Changing the side chains of a minibinder against a Bacillales CBS domain protein

The target is a CBS domain protein from Bacillales.

Target sequence: MKHITVNDYQSRPVVVSHSTSVYDAICTMFLEDVGTLFVVDAQTTLVGVLSRKDLLRASLGKQTLETIPVSIIMTRMPNITVCKKEDLIIDVANKLIDKQIDGLPIVAEVDRGSGFEVVGRITKTNITALLVDLANDEII

Starting binder sequence: MTEEEIRAFIDASHPVLLLMYGSRGDAEGIEEEVAEVLREVDPEVARRIERLLERYADDLDEYVDEWRREIRRRRRRRRRR

This is the structural model for those sequences.
């Protein structure tokens, strides 16, 4: 476990554009069966994150959800915890525990400036899969 | 509630129900984070959702299947435009 990296135990990211409506973000979260969405700009740079709680609060307001972009309600960089493919899974697991969150975006620094591109996600489910694989001796 | 009243409540609560129901695949309980927000903002909606979950759990599985199919259908149409 100590030398196993994020690269080996990740899932594809679920992203939405910063201009995606709140309603469409809810539908994406529902279809993809995830509790967190990563928000990107037109250059696919990570700009925000949406939790189920964020979307629920927006849903209980009086506004038309189809017209409100997620950029209005999202948690913005730099207040987002991230990880990289070379990070150790144990360090990611500690971050999930410490931050009380279900998963992190896996990012790479962009060539065209400062910022991050989302290249994956790692979740408690991914870490659980690692534990199962270790128990079955499938990681050697 | 009558069938007509249930449908009207479900239609009006559609976004909230999607958030509560989809990531579990069935009508399990309200997560503490979601329940906290509902109690804070709209206790009447919270009570109505609780009654729906208690009384119509099997029916909600059918609604989840309907919602999934309809959302996918609408997205396929938008991709063609």
């Amino acid at each position: 476990m100590k030398h196993i990296t994020v690269n080996d135990y990740q899932s594809r990211p679920v992203v939405v554009s910063h201009s995606t409506s709140v309603y469409d973000a809810i539908c994406t979260m529902f279809l993809e069966d995830v509790g967190t969405l990563f928000v990107v700009d037109a250059q696919t740079t990570l700009v925000g994150v949406l939790s189920r709680k964020d979307l629920l609060r927006a849903s209980l307001g009086k506004q038309t959800l189809e017209t409100i972009p997620v950029s209005i309600i999202m948690t913005r960089m730099p207040n987002i915890t991230v990880c990289k493919k070379e990070d150790l899974i144990i360090d990611v697991a500690n971050k999930l525990i410490d931050k009380q969150i279900d998963g992190l975006p896996i990012v790479a620094e962009v060539d065209r400036g400062s910022g991050f591109e989302v290249v994956g996600r790692i979740t408690k489910t991914n870490i659980t899969a690692l534990l199962v694989d270790l128990a079955n001796d499938e990681i050697i | 509630m009558t069938e007509e009243e249930i449908r009207a409540f479900i239609d009006a609560s559609h976004p909230v129900l999607l958030l509560m129901y989809g990531s579990r695949g069935d009508a399990e309980g309200i997560e503490e984070e979601v329940a906290e927000v509902l109690r804070e903002v709209d206790p009447e909606v919270a009570r109505r959702i609780e009654r729906l979950l208690e009384r119509y759990a099997d029916d909600l599985d059918e609604y989840v299947d309907e919602w999934r199919r309809e959302i996918r259908r609408r997205r396929r149409r938008r991709r063609r435009r």

Every structure and every effect on binding described here comes from computational prediction, and none has been measured.

The first mutant makes the swaps E33I and V37I in the starting design, and predicted affinity falls sharply. In the binder's second helix, Glu33 lies against target Lys53, while Val37 meets target Lys53, Leu56 and Arg57. The mutant cannot be placed reliably on the target. Losing an acid beside a basic patch could be responsible, as could crowding by the larger Ile37. The starting design remains the baseline.

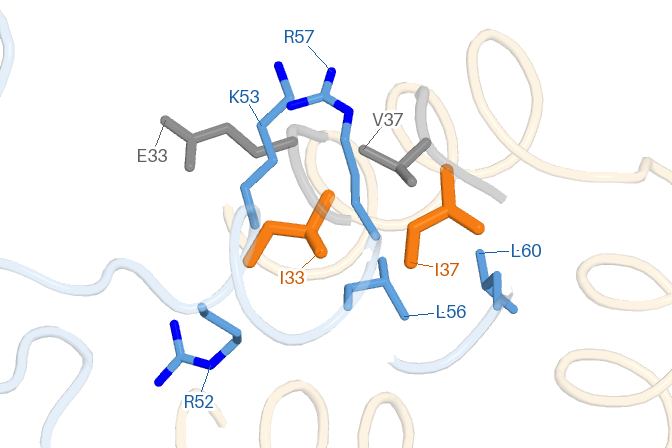
E33I and V37I on the baseline's pose near target Lys53, Leu56 and Arg57, with old side chains gray, new ones orange and target residues blue. Throughout, dashed lines are the polar contacts of just the one model drawn; the discussion ignores those that don't recur across predictions.

Combining S23P with V41L is predicted to boost binding. Val41, in the second helix, touches target Leu60, and the longer leucine also reaches Arg57. In the loop, Ser23 grazes target Asp33, and proline adds a light touch on Arg52. The salt bridge to target Lys53 passes from binder Glu36 to Glu33, and Val37 loses Arg57. Wider coverage by leucine or a stiffer loop may explain the gain. Both swaps are carried forward as the new baseline.

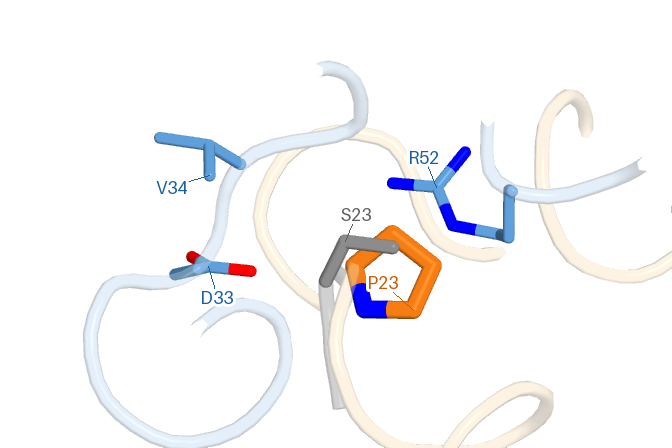
S23P beside target Asp33, Val34 and Arg52.

With V16L and Y21D, predicted affinity is lower. Val16, in the first helix, rests on target Leu56, whereas leucine meets Leu60 instead. The loop's Tyr21 only skims target Phe30. Aspartate contacts that ring and makes a backbone hydrogen bond to Arg52, but it also brings a negative charge close to target Asp33. That repulsion may contribute, along with the lost bridge from binder Glu33 to target Lys53. The baseline is kept.

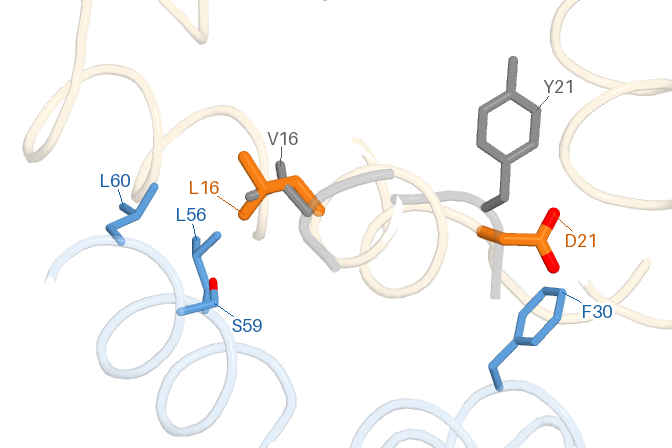
V16L and Y21D with target Phe30, Leu56, Ser59 and Leu60.

The pair P15G and E33R is predicted to be severely damaging, and no trustworthy complex emerges. In the baseline, Pro15 of the first helix touches target Leu65, and Glu33 pairs with target Lys53. Glycine removes the nonpolar ring and adds flexibility, while arginine puts a positive charge beside another. Either could be costly, and neither is kept.

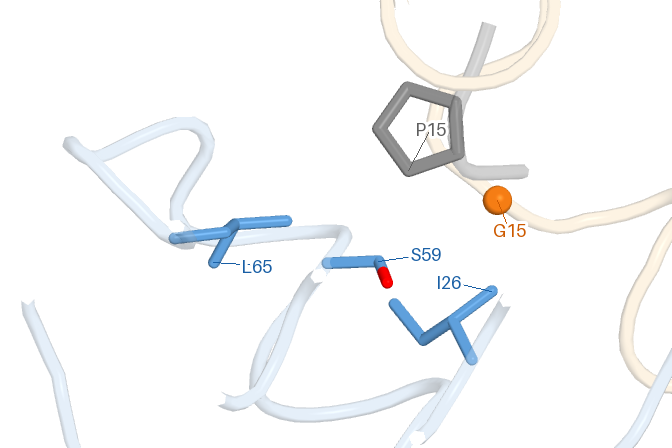
P15G near target Ile26, Ser59 and Leu65.

Predicted affinity drops steeply for P15V, P23S and L41Y together. The mutant gives up proline against target Leu65, restores serine to the loop and puts a large polar ring where leucine met target Arg57 and Leu60. Its position on the target is too uncertain to read. Since the starting design also has Ser23, the other two swaps seem likelier causes.

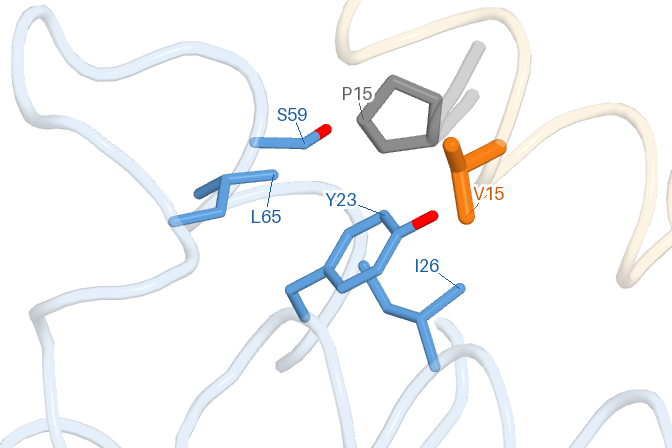
P15V among target Tyr23, Ile26, Ser59 and Leu65.

V34K with L41M is computed to be unfavorable. Val34, in the second helix, sits against target Arg52 and Leu56, but lysine hardly reaches either. Methionine loses target Arg57 and only brushes Leu60. Binder His14 and Val16 also lose their contacts, although Pro23 gains a backbone hydrogen bond to target Arg52. A positive charge probably suits this greasy, arginine-edged spot poorly, and the flexible methionine may fit less snugly than leucine.

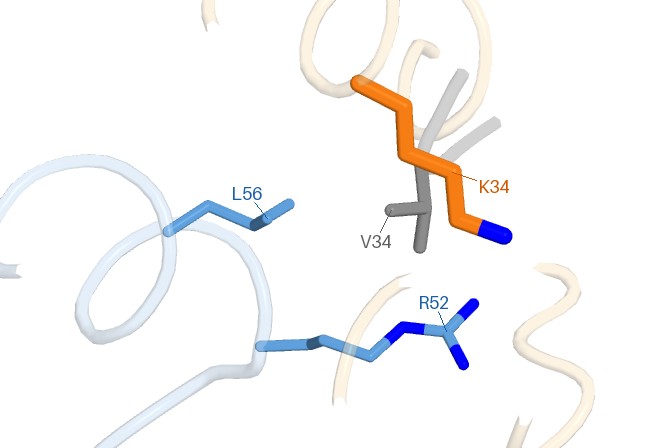
V34K next to target Arg52 and Leu56.

The mutant carrying V34F and L38A has a much lower predicted affinity, with no dependable binding arrangement. Val34 and Leu38 lie a helical turn apart and share target Leu56, with Leu38 also covering Leu60. Enlarging one and shrinking the other does not appear to balance out, perhaps because the ring crowds one spot while alanine leaves a gap at the next.

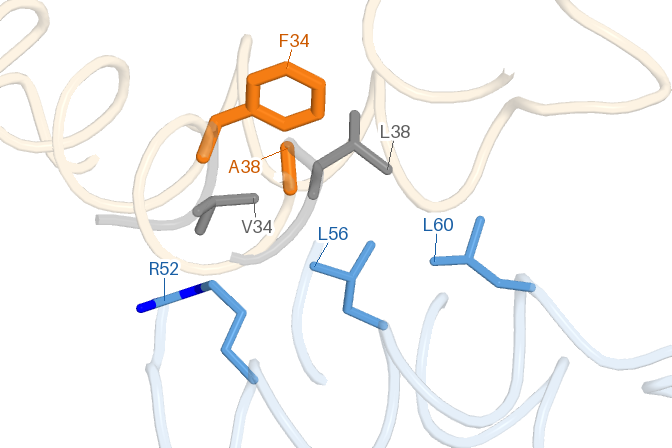
V34F and L38A laid onto the baseline's pose, with target Arg52, Leu56 and Leu60.

Making H14P, I30A and V37A at once is predicted to diminish binding. His14, in the first helix, lies against target Tyr23 and hydrogen-bonds to it, and proline does neither. Val37 meets target Lys53 and Leu56, whereas alanine retains just a faint touch on Leu56. In the loop, Ala30 gains a contact with target Arg52 that isoleucine lacked, while binder Leu19 loses its own. The losses at positions 14 and 37 plausibly outweigh the gains.

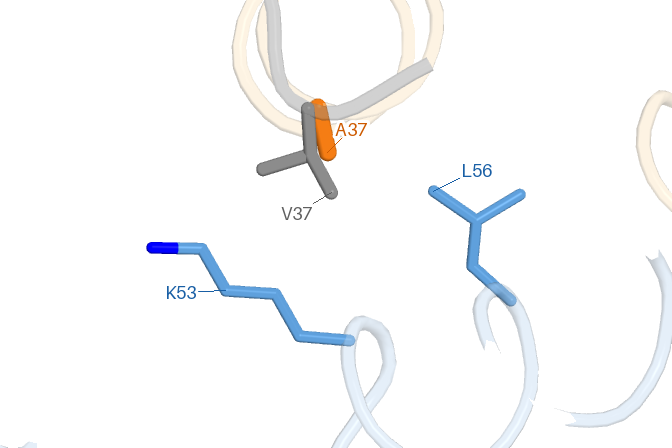
V37A facing target Lys53 and Leu56.

P15Y plus L19F is computed to be highly unfavorable. Leu19, in the first helix, nestles among target Ile26, Arg52, Leu55 and Leu56, with Pro15 nearby on target Leu65. Once both become aromatic, the model finds no convincing fit. The rings may be too bulky for this largely nonpolar surface.

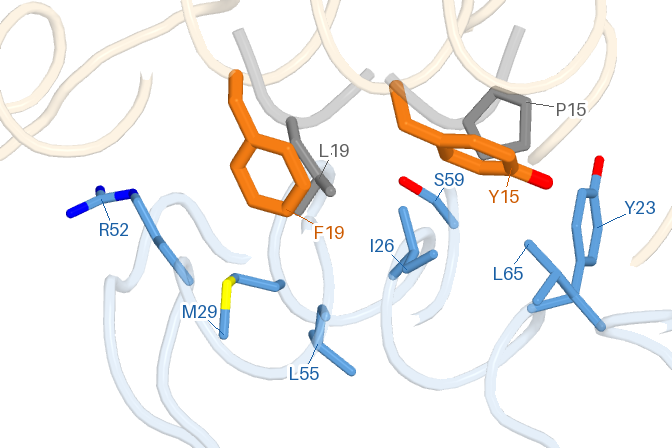
P15Y and L19F amid target Ile26, Arg52, Leu55 and Leu65.

Predicted affinity falls with L38N and R75H. Polar asparagine gives up the hold of Leu38 on target Leu56 and Leu60. In the third helix, Arg75 lies along target Cys27, Thr28 and Leu31, hydrogen-bonding to Thr28 and the backbone of Asp24. Histidine touches Asp24, Cys27 and Leu31 but makes neither bond. The binder also shifts, parting its His14 from target Tyr23. Uncovering the target leucines is a plausible cause, though the histidine's share is unknown.

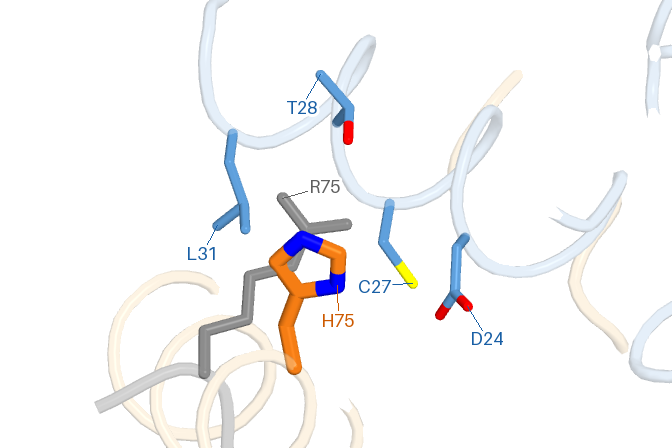
R75H with target Asp24, Cys27, Thr28 and Leu31.

The swaps E33H, L38Y and L41F are predicted to be very damaging as a set. They remove the acid paired with target Lys53 and replace both leucines over target Leu60 with rings. No reliable complex is left to inspect, but neighboring aromatics may be more than this face of the second helix can accommodate.

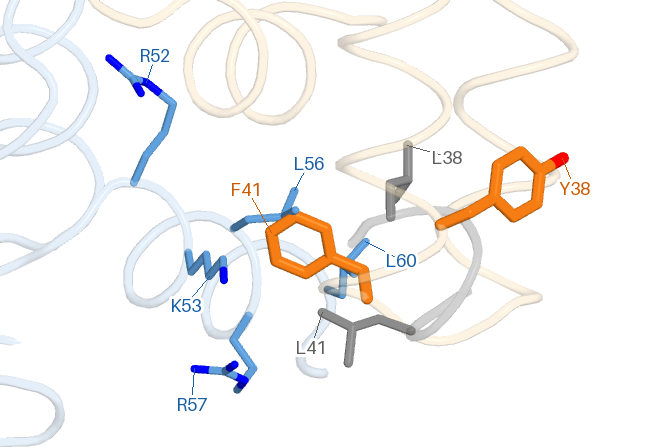
L38Y and L41F on the baseline's pose, near target Leu56, Arg57 and Leu60.

For L19Y, E33K and L38V, predicted affinity is far lower, and the binder's placement is unresolved. Tyrosine brings bulk and a hydroxyl to the Leu19 site by target Ile26 and Leu55. Lysine turns attraction to target Lys53 into likely repulsion, and valine shortens the reach toward target Leu56 and Leu60. Any of these might account for the result.

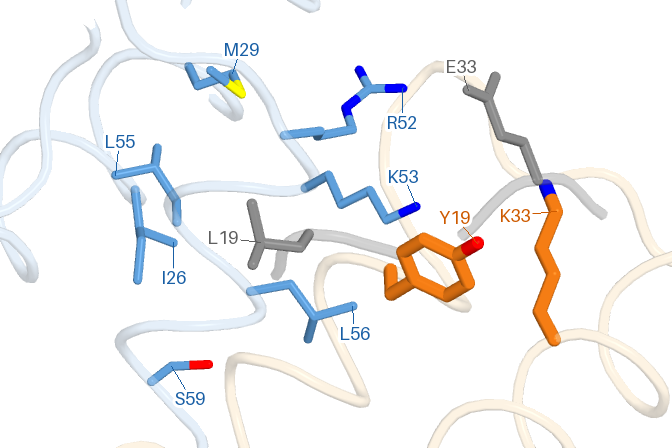
L19Y and E33K with target Ile26, Arg52, Lys53, Leu55 and Leu56.

Pairing L18V with V34F is predicted to diminish binding greatly, again without a credible complex. Leu18, in the first helix, spans target Ile26 and Phe30, which the shorter valine may be unable to do. Phenylalanine in place of Val34, against target Arg52 and Leu56, has now appeared in two large predicted losses, though never alone.

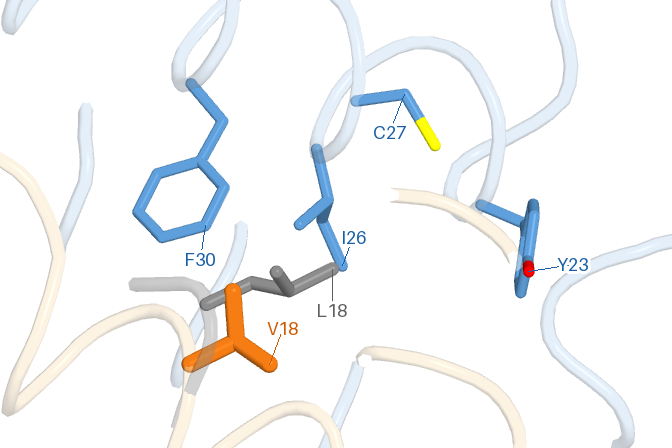
L18V near target Tyr23, Ile26, Cys27 and Phe30.

G25N, I30V and E33D together are computed to be strongly unfavorable. Loop position 25 makes no lasting target contact before or after, and Val30 newly touches target Arg52. The shorter acid at binder position 33 still lies against target Lys53 but bridges to Arg52, leaving binder Glu36 to pair with Lys53. Meanwhile binder Asp26 approaches the like-charged target Asp102, and binder Val34, Leu38 and Leu41 lose target Arg52, Leu56 and Arg57, respectively. A reshaped loop may be unseating the second helix.

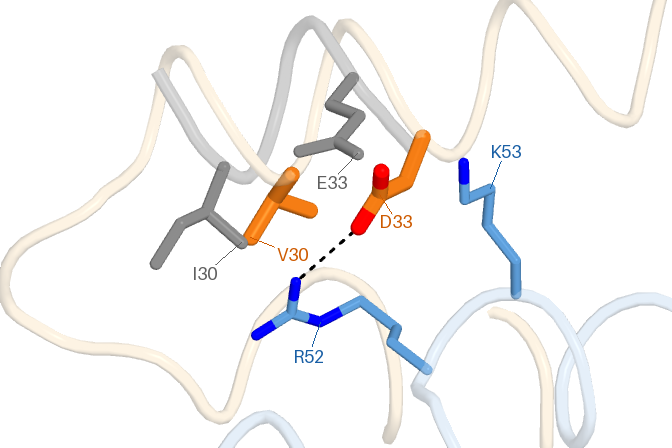
I30V and E33D beside target Arg52 and Lys53.

Predicted affinity falls a long way when L18V comes with L41Q, and the model cannot settle on a bound structure. Valine again shortens the side chain facing target Ile26 and Phe30, while glutamine sets a polar amide where leucine covered target Leu60. Both changes probably weaken nonpolar contact.

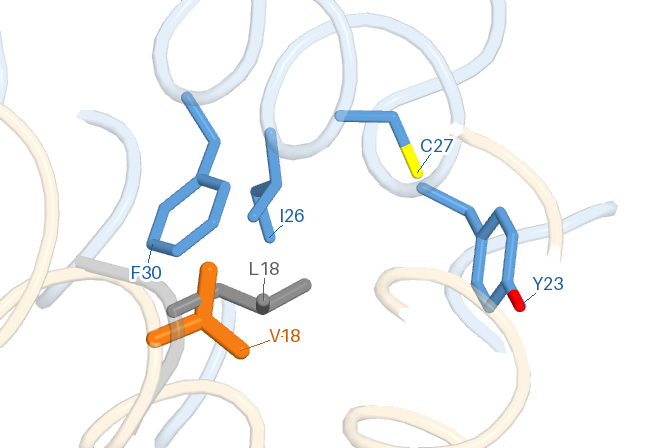
L18V with target Ile26 and Phe30 among its neighbors.

The mutant with P15Y, L19V and E33D is predicted to be heavily damaging and yields no interpretable complex. It enlarges the residue on target Leu65, trims the one among target Ile26, Leu55 and Leu56, and shortens the acid facing target Lys53. Smaller and larger replacements for Leu19 have now both accompanied steep losses, which hints at a close fit, although other swaps were always present.

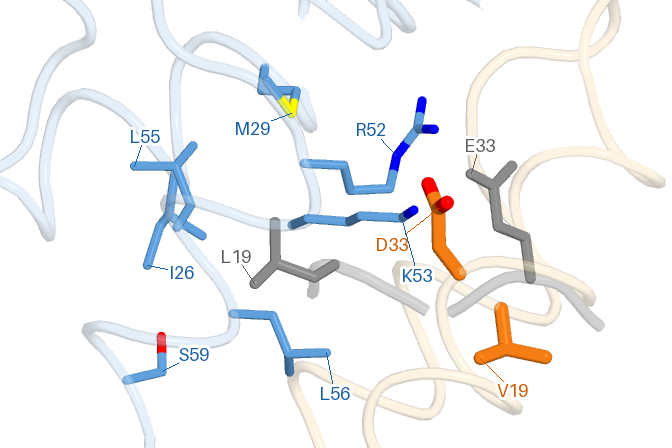
L19V and E33D on the baseline's pose, with target Ile26, Arg52, Lys53 and Leu56.

With P23V, L41A and R72M, predicted affinity is much lower. Valine meets target Arg52 more fully than proline did, and methionine in the third helix keeps the contact of Arg72 with target Leu31. Alanine still touches target Leu60 but loses Arg57, which binder Val37 picks up. These modest contact changes do not explain so large a drop.

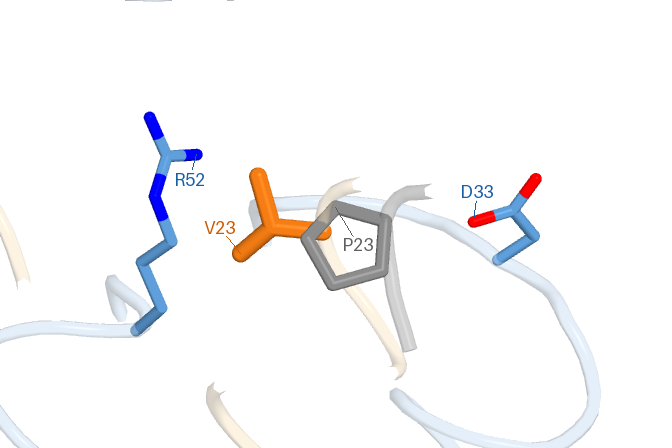
P23V near target Asp33 and Arg52.

E4A, V16I and I30A are predicted to be tolerated, leaving the mutant about level with the baseline. Position 4, in the first helix, has no persistent target contact either way, and Ile16 rests on target Leu56 as valine did. Ala30 again meets target Arg52 while binder Leu19 loses it, and binder Glu33 switches its salt bridge from target Lys53 to Arg52. The exchanges may roughly cancel, and the baseline is unchanged.

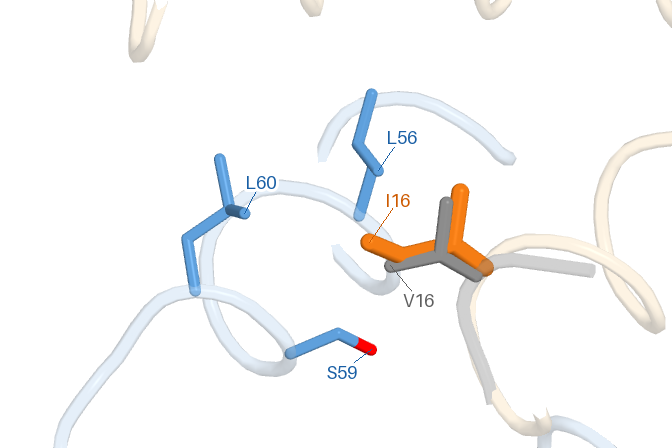
V16I with target Leu56, Ser59 and Leu60.

The combination of H14Q, V16I and R75F is predicted to be advantageous. Glutamine preserves both the contact and the hydrogen bond with target Tyr23, and Ile16 now spans target Leu56 and Leu60. Phenylalanine gives up the hydrogen bonds of Arg75 but still covers target Cys27, Thr28 and Leu31, a fairly nonpolar patch that should suit a ring. Binder Arg74 gains a salt bridge to target Asp24, while binder Glu33 leaves target Lys53. V16I brought no net gain with its earlier partners, so positions 14 and 75 may matter more, but no swap is isolated. All three are kept.

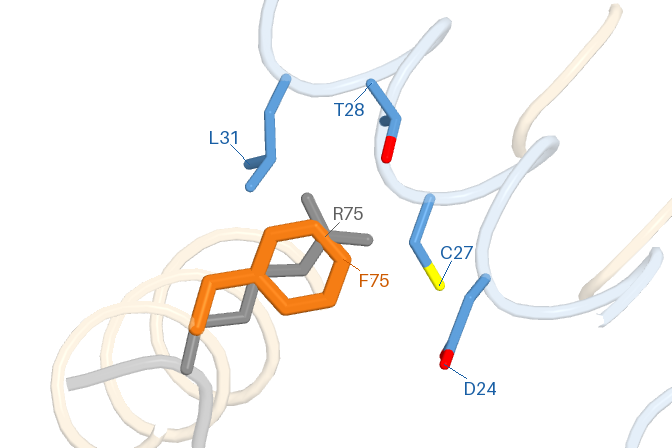
R75F against target Asp24, Cys27, Thr28 and Leu31.

This mutant is the best design overall. It differs from the start by H14Q, V16I, S23P, V41L and R75F, has a much higher predicted affinity, and forms a confidently modelled interface.

Final binder sequence: MTEEEIRAFIDASQPILLLMYGPRGDAEGIEEEVAEVLRELDPEVARRIERLLERYADDLDEYVDEWRREIRRRFRRRRRR

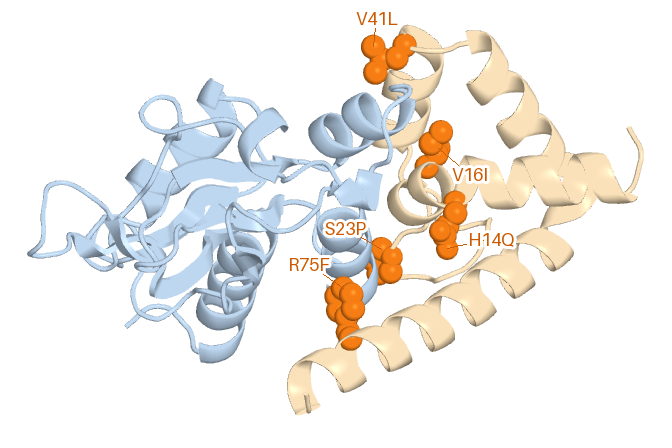
The whole final complex, with the target pale blue, the binder pale orange and side chains that differ from the start as orange spheres.

The predictions favor a binder that covers this target's exposed nonpolar helices with closely sized side chains, though every mutant changes several positions, so individual preferences are inferred. In the binder's first helix, they favor Pro15 on target Leu65, Ile16 on Leu56 and Leu60, Leu18 on Ile26 and Phe30, and Leu19 among Ile26, Leu55 and Leu56. A hydrogen-bonding residue at position 14, glutamine or histidine, suits target Tyr23. The second helix does best with valines at 34 and 37 and leucines at 38 and 41, lying along target Arg52, Lys53, Leu56, Arg57 and Leu60, and with proline at 23 in the preceding loop.

In the third helix, binder Val64, Arg68, Ile71, Arg72 and Phe75 cover the target patch formed by Cys27, Thr28, Phe30 and Leu31. Opposite charges complete the modelled interface, with binder Arg74 and Arg78 pairing with target Asp24, and binder Glu31 with target Arg52. Every mutant replacing binder Glu33 fares far worse, yet the best design lacks its bridge to target Lys53 and leaves it near target Asp102, so its role remains unclear.

The predictions disfavor aromatic rings at binder positions 15, 19, 34, 38 and 41, shortened or polar replacements for the interface leucines, positive charges facing target Arg52 and Lys53, and an added acid beside target Asp33.